# Mutating a minibinder against a HicB-like antitoxin domain

A phenylalanine on a helix, with glutamates on either side and a histidine next to it, is the landmark of this site. It belongs to the target, a HicB-like antitoxin domain-containing protein from unclassified Bacteroidales, and the sequence shown may be just one domain.

Target: MEKVLVEISYTGNNYCAHAPVLQGCVSTGTTLDEMKENIAEAIAFHVEGSLKDNDPVPDVFKGEYELEFKLSVEALLNTYSDILTKTAYTGLPISM

Starting minibinder, 64 residues: MTAEQRELIEDGFRDKLGRSRRYLARGGRSRDYIRRFRRVLSWIAPFVSRELYEQFRALLEAFA

Predicted structure:
Amino acid sequence: MEKVLVEISYTGNNYCAHAPVLQGCVSTGTTLDEMKENIAEAIAFHVEGSLKDNDPVPDVFKGEYELEFKLSVEALLNTYSDILTKTAYTGLPISM
Amino acid sequence: MTAEQRELIEDGFRDKLGRSRRYLARGGRSRDYIRRFRRVLSWIAPFVSRELYEQFRALLEAFA
Repeated sequence: MEKVLVEISYTGNNYCAHAPVLQGCVSTGTTLDEMKENIAEAIAFHVEGSLKDNDPVPDVFKGEYELEFKLSVEALLNTYSDILTKTAYTGLPISM
Repeated sequence: MTAEQRELIEDGFRDKLGRSRRYLARGGRSRDYIRRFRRVLSWIAPFVSRELYEQFRALLEAFA
């Protein structure tokens, strides 16, 4: 199965995602889960727009694919901070 | 967001606006395309310039 890299960053209280294989394909979200859903929709919109404009799409999109997420240091730290705050009420350590 | 991230987002959506304008100019009216357009528009407002956001809103109305 083909994998599509998604790079995730965090600044100004928001996660931002971008798919390097698709120039200008970005999304955002206030939570990691929201941002993951938004980037999947943004990718679909980008590919659909390219096809309707008769522009080529990368070969990875011509079959089944899945997203592979790579978080920046800032995104990891924010996610870890959120987990620690909630974990303090549950007592579960998280290893990433 | 950093100024660099905001500029990348702005440029990316300006490109998508151009694609959508060309699609409309060719008579495109796919319901799925318009639904995706509306869905993306529902969350971009705080991340793009007011001018770009207004252009997207105007284009959505032109599809109606």

All the structures and effects on binding described here are computed predictions, and none has been measured at the bench.

In the starting model, the binder's second helix surrounds that phenylalanine, target Phe45, with Tyr33, Arg36, Phe37 and Val40. Its first helix runs from target Ser9, past Val26 and His46, to the acidic Asp53. This design is the first running best.

## F37Y

Predicted binding is improved when binder Phe37, in the second helix, becomes tyrosine. The original ring rests against target Phe45, whereas the tyrosine only grazes it, and the binder shifts. Binder Arg19 gains a hydrogen bond to target Ser50 and contact with Gly49, and binder Phe13 meets target Gly24. Other contacts go, including that of binder Lys16 with target Phe45.

Since the local packing gets lighter, the benefit may come from the repositioning. F37Y becomes the running best.

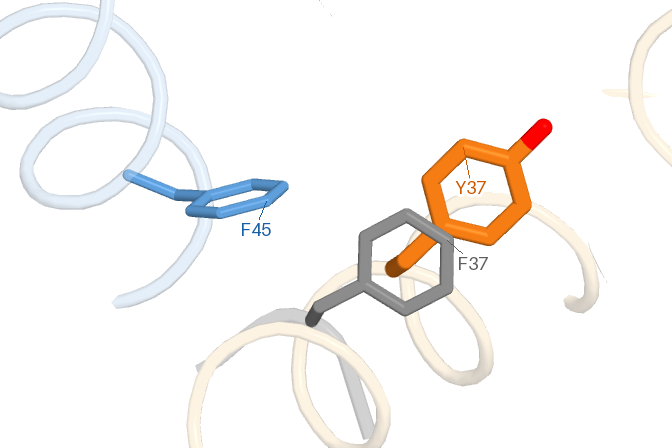
F37Y beside target Phe45, with the old side chain in gray, the new one in orange and the target in blue. Throughout, dashed lines are the polar contacts of just the one model drawn; the text goes by what most predictions agree on, which may be fewer bonds.

## G12A/Y37F/I44L

This variant restores Phe37 and changes a residue in each of the two contacting helices, and its predicted affinity is much higher. Binder Gly12 only skims target Gln23 and Gly24, but alanine sets a methyl against Gly24 and Val26. Binder Leu44 also settles on target Val26, which isoleucine hardly reaches, and binder Phe37 returns to target Phe45. The pose moves again, bringing binder Ile9 onto target Cys16 while binder Phe13 loses its packing.

Better burial of the hydrophobic Val26 is a plausible explanation, though no single mutation can take the credit. The running best is now the starting sequence with G12A/I44L.

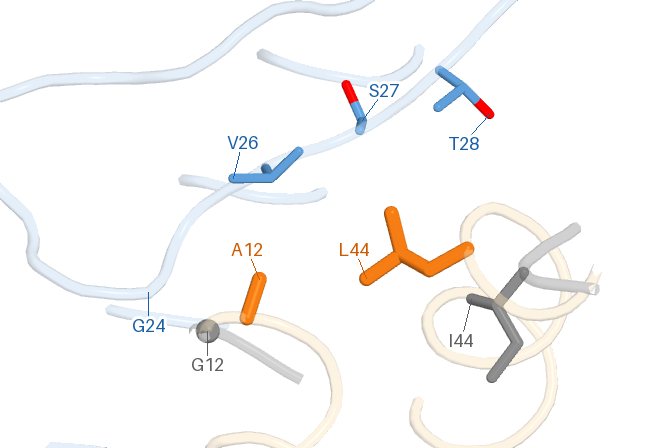
G12A and I44L near target Gly24, Val26, Ser27 and Thr28, with the old binder superposed on the new pose.

## R36M

Methionine in place of binder Arg36 is predicted to destabilize the complex severely. From the second helix, the arginine lies against target Phe45 and forms a salt bridge with Glu48. The variant cannot be placed reliably, so there are no new contacts to read. Methionine keeps a long, flexible chain but has no charge, which suggests that the salt bridge matters. Arg36 stays.

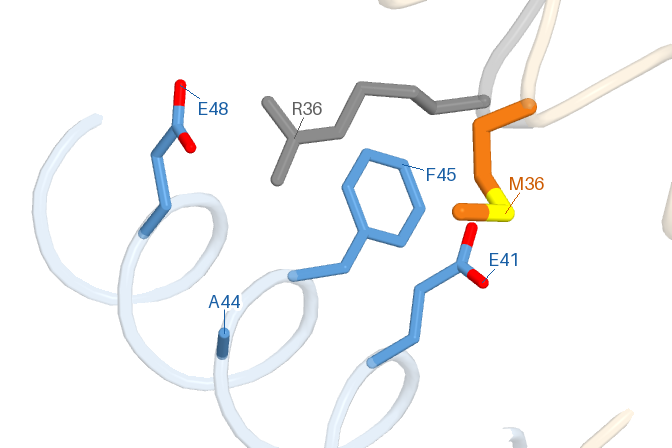
R36M overlaid on the earlier pose, with target Glu41, Ala44, Phe45 and Glu48.

## K16I/R19E/L44D

Together, these mutations greatly reduce predicted binding. In the running best, binder Lys16 leans on target Phe45 and hydrogen-bonds to His46 and the Gly24 backbone. Binder Arg19 bonds to target His46 and Ser50, and binder Leu44 covers target Val26.

No dependable pose emerges, and each change is suspect. Isoleucine has no side-chain donor, glutamate brings negative charge near target Asp53, and aspartate puts a charge against a hydrophobic surface. Their effects cannot be separated here, and none is kept.

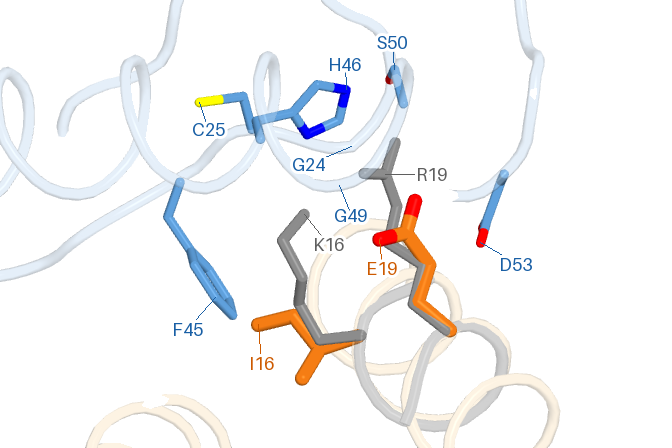
R19E and K16I laid onto the earlier pose, near target Gly24, Phe45, His46, Ser50 and Asp53.

## D15Y

Predicted affinity is lower with tyrosine at binder position 15, in the first helix. The aspartate makes only glancing contact with target Gly24 and His46, and the ring lies against both. Its neighbours change too: binder Lys16 leaves target Phe45, and binder Arg19 gives up packing and a hydrogen bond at target His46 for contact with Gly49 and salt bridges to Asp53 and Asp55.

The added contacts seem to be worth less than those they displace. The running best keeps Asp15.

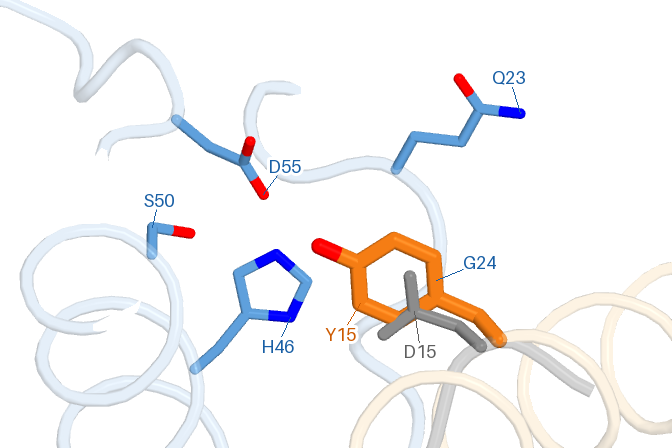
D15Y with target Gln23, Gly24, His46, Ser50 and Asp55.

## Y33E

Changing binder Tyr33 to glutamate sharply reduces predicted binding. This second-helix tyrosine spreads across target Phe45, Glu48 and Lys52, and the variant has no trustworthy placement. Glutamate probably costs twice, removing a broad ring surface and setting a negative charge beside target Glu48. The mutation is dropped.

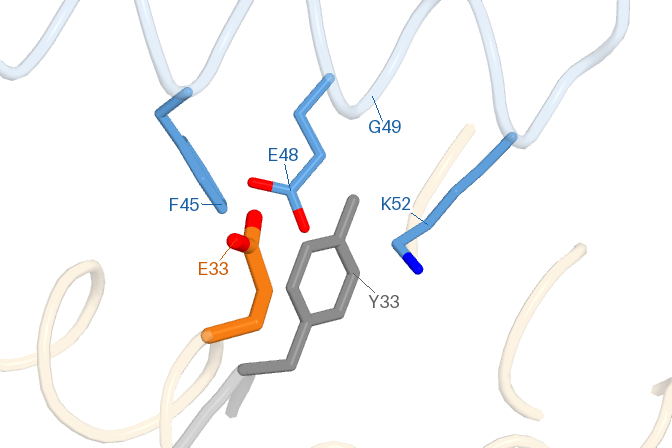
Y33E superposed on the earlier pose, among target Phe45, Glu48, Gly49 and Lys52.

## R36K

With lysine at binder position 36, predicted binding is essentially unchanged. Like arginine, it runs along target Phe45 and pairs with Glu48. Set beside the methionine result, this suggests that the position needs a positive charge on a long stem, and that either basic group will do. With no clear gain, the running best retains arginine.

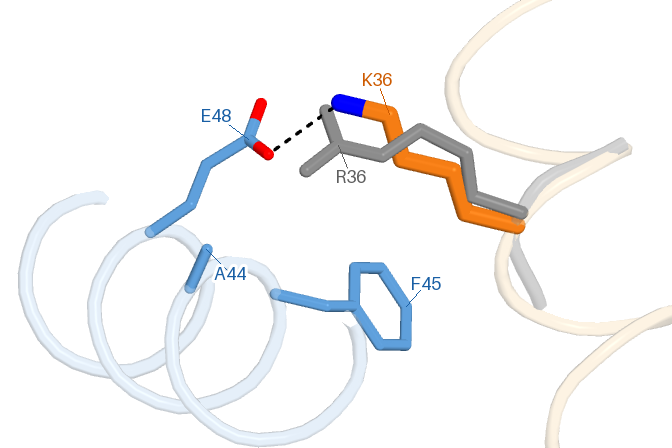
R36K next to target Ala44, Phe45 and Glu48.

## F37L

Leucine at binder position 37 leaves predicted affinity about where it was. It contacts target Phe45 as the phenylalanine does, so hydrophobic packing appears sufficient here, even without an aromatic ring. Phe37 is carried forward.

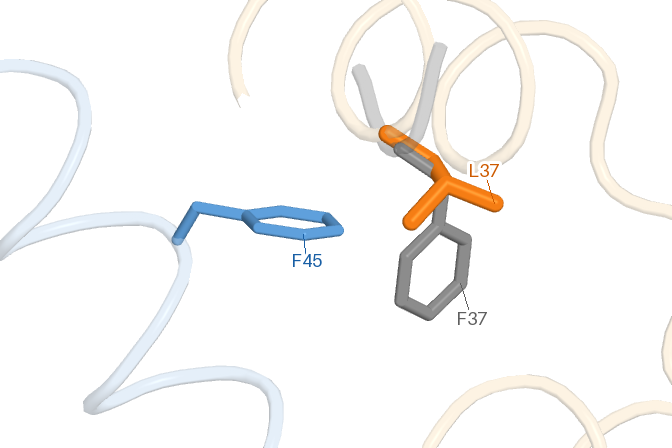
F37L alongside target Phe45.

## L8F

Predicted affinity is far lower when binder Leu8, in the first helix, becomes phenylalanine. The leucine sits against His18 on a target strand, while the variant's binding mode is too uncertain to interpret. A larger, more rigid side chain may not fit, but the contacts do not establish the cause. Leu8 remains.

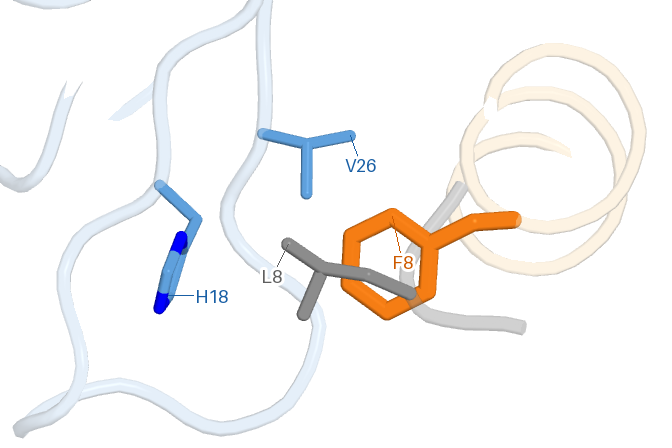
L8F near target His18 and Val26.

## R19Q

Glutamine at binder position 19 is predicted to destabilize the complex greatly. The arginine reaches from the first helix to lie against target His46, hydrogen-bonding to its backbone and side chain and to Ser50. With glutamine, no convincing complex forms in the model. An amide can donate hydrogen bonds too, so the likely missing features are arginine's reach, broad donor group or charge. The running best is unchanged.

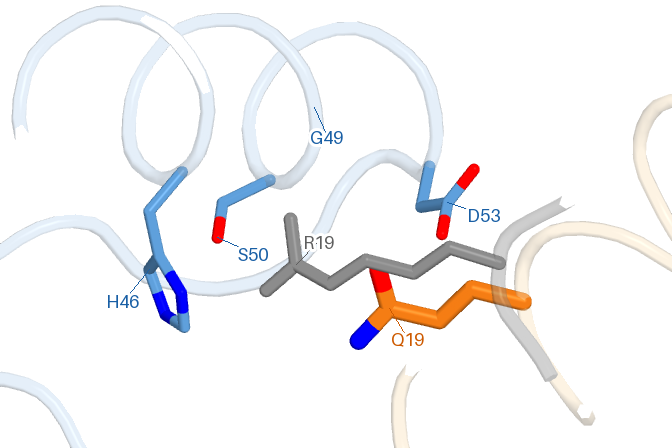
R19Q on the earlier pose, with target His46, Gly49, Ser50 and Asp53.

## R36T

Predicted binding is much reduced by threonine at binder position 36, and the binder's placement becomes uncertain. Short, branched and neutral, threonine cannot replace the salt bridge to target Glu48 and probably covers less of Phe45. Arginine again stays.

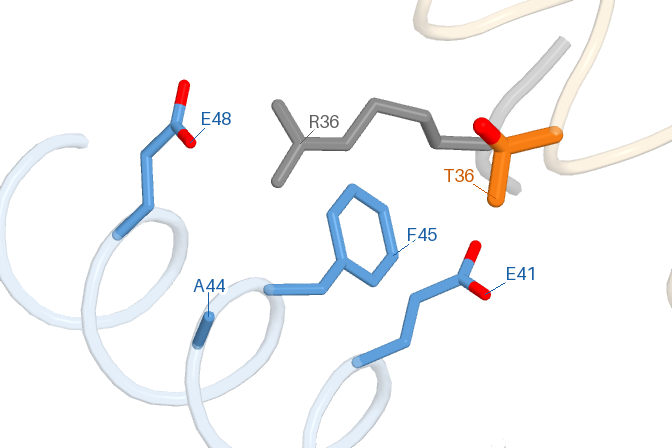
R36T overlaid on the earlier pose, beside target Glu41, Ala44, Phe45 and Glu48.

## R26W

Swapping binder Arg26 for tryptophan gives a far lower predicted affinity. The arginine, near the end of the first helix, forms a salt bridge with target Asp53, and the variant yields no reliable arrangement. Either the lost charge pair or the bulk of the indole could be responsible. The mutation is not carried forward.

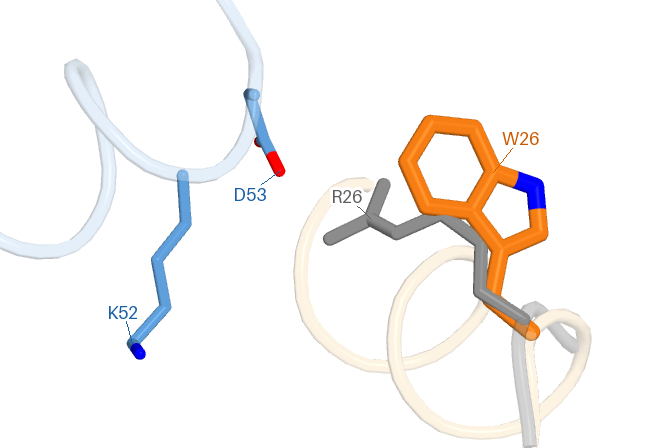
R26W laid onto the earlier pose, by target Lys52 and Asp53.

## A12L

Enlarging binder Ala12 to leucine reduces predicted binding drastically. The alanine methyl fits against target Gly24 and Val26, and with leucine the model cannot settle on a pose. The first helix comes close to the target backbone here, so there is probably room for a methyl and little more. Ala12 is retained.

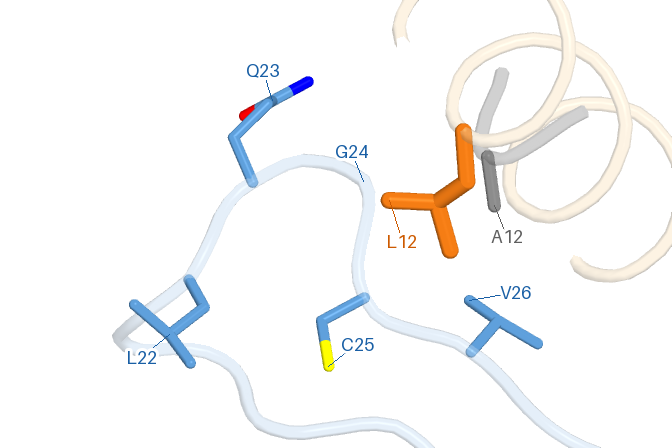
A12L superposed on the earlier pose, against the target segment from Leu22 to Val26.

## L8Q/R19F/R36L

This combination is predicted to be strongly destabilizing, leaving no credible interface to inspect. It makes the binder residue facing target His18 polar, removes the side chain that bonds to target His46 and Ser50, and neutralizes the partner of target Glu48.

The earlier single mutations make binder positions 19 and 36 likely contributors, but the share of each change is unknown. All three are discarded.

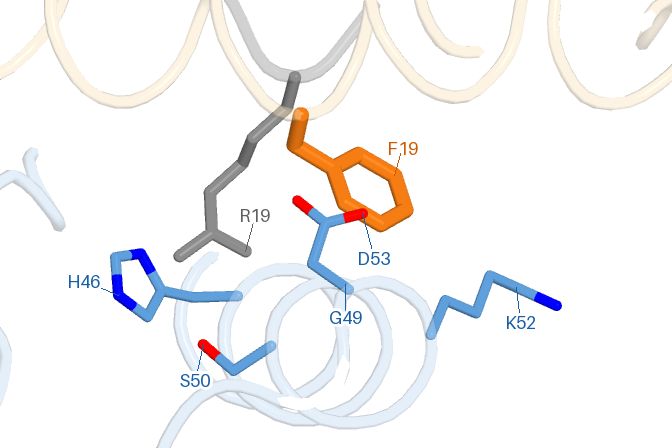
R19F on the earlier pose, with target His46, Gly49, Ser50, Lys52 and Asp53.

## W43R

Predicted affinity is higher with arginine replacing binder Trp43 in the second helix. The tryptophan lies across target Ser27, Asn38, Glu41 and Ala42, with a backbone hydrogen bond to Thr28. Arginine keeps that bond and the Asn38 contact, gives up the other packing, and forms a salt bridge with Glu41.

This fairly polar patch appears better served by a complementary charge than by a large ring. W43R joins G12A/I44L in the running best.

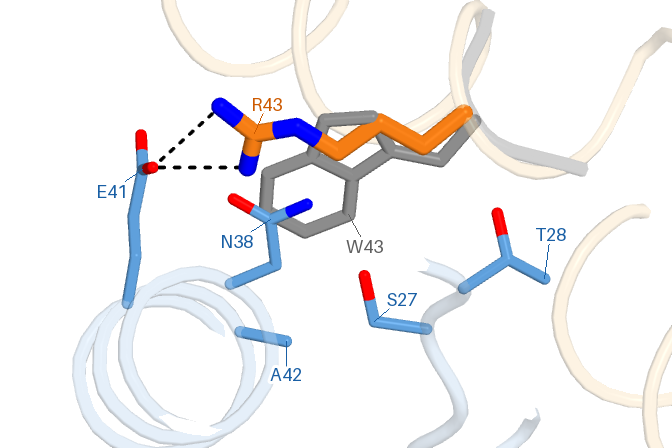
W43R among target Ser27, Thr28, Asn38, Glu41 and Ala42.

## R36Y

Tyrosine at binder position 36 reduces predicted binding by a wide margin. Its ring contacts target Glu41, Ala42 and Phe45, but arginine's salt bridge to Glu48 is gone. Binder Phe37 and Lys16 also lose their packing against target Phe45, as does binder Arg39 against target Glu41.

Gains elsewhere, such as a backbone hydrogen bond between binder Met1 and target Thr11, do not compensate. As with methionine and threonine, the result points to a need for positive charge, and Arg36 is kept.

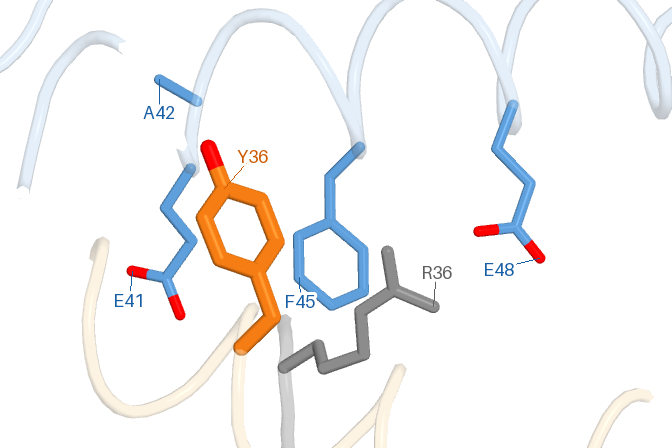
R36Y with target Glu41, Ala42, Phe45 and Glu48.

## The final design: G12A/W43R/I44L

The overall best design carries G12A/W43R/I44L. Its predicted affinity is much higher than that of the start, and its interface is modelled with confidence.

Final sequence: MTAEQRELIEDAFRDKLGRSRRYLARGGRSRDYIRRFRRVLSRLAPFVSRELYEQFRALLEAFA

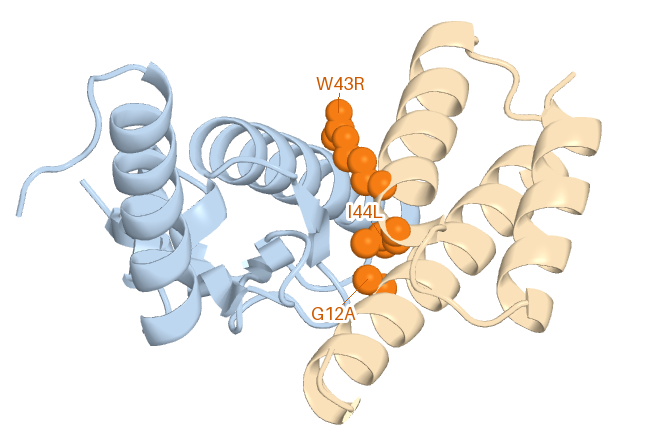
The whole final complex, with the target in pale blue, the binder in pale orange and the G12A/W43R/I44L side chains as orange spheres.

## What this target wants from a binder

The predictions favor hydrophobic cover for target Phe45 and Val26. Binder Tyr33, Phe37 and Val40 enclose the phenylalanine, and leucine serves about as well at 37. Over the valine, they favor a small alanine at binder position 12 with leucine at 44, a pair whose benefit is seen only in combination. Nearby, binder Leu8 suits target His18.

Around this core they favor long, basic side chains. Binder position 36 takes arginine or lysine for target Glu48, binder Arg39 and Arg43 pair with target Glu41, and binder Arg22 and Arg26 pair with target Asp53. Binder Lys16 and Arg19 supply the hydrogen bonds around target His46. Of these, positions 19, 26, 36 and 43 have support from single mutations.

The changes to avoid, by these predictions, are a neutral residue at binder position 36, loss of arginine at 19 or 26, an acid at 33, and extra bulk at 8, 12 or 15. A larger side chain can add contacts of its own and still lower predicted affinity, particularly when its neighbours lose their hold on target Phe45 and His46.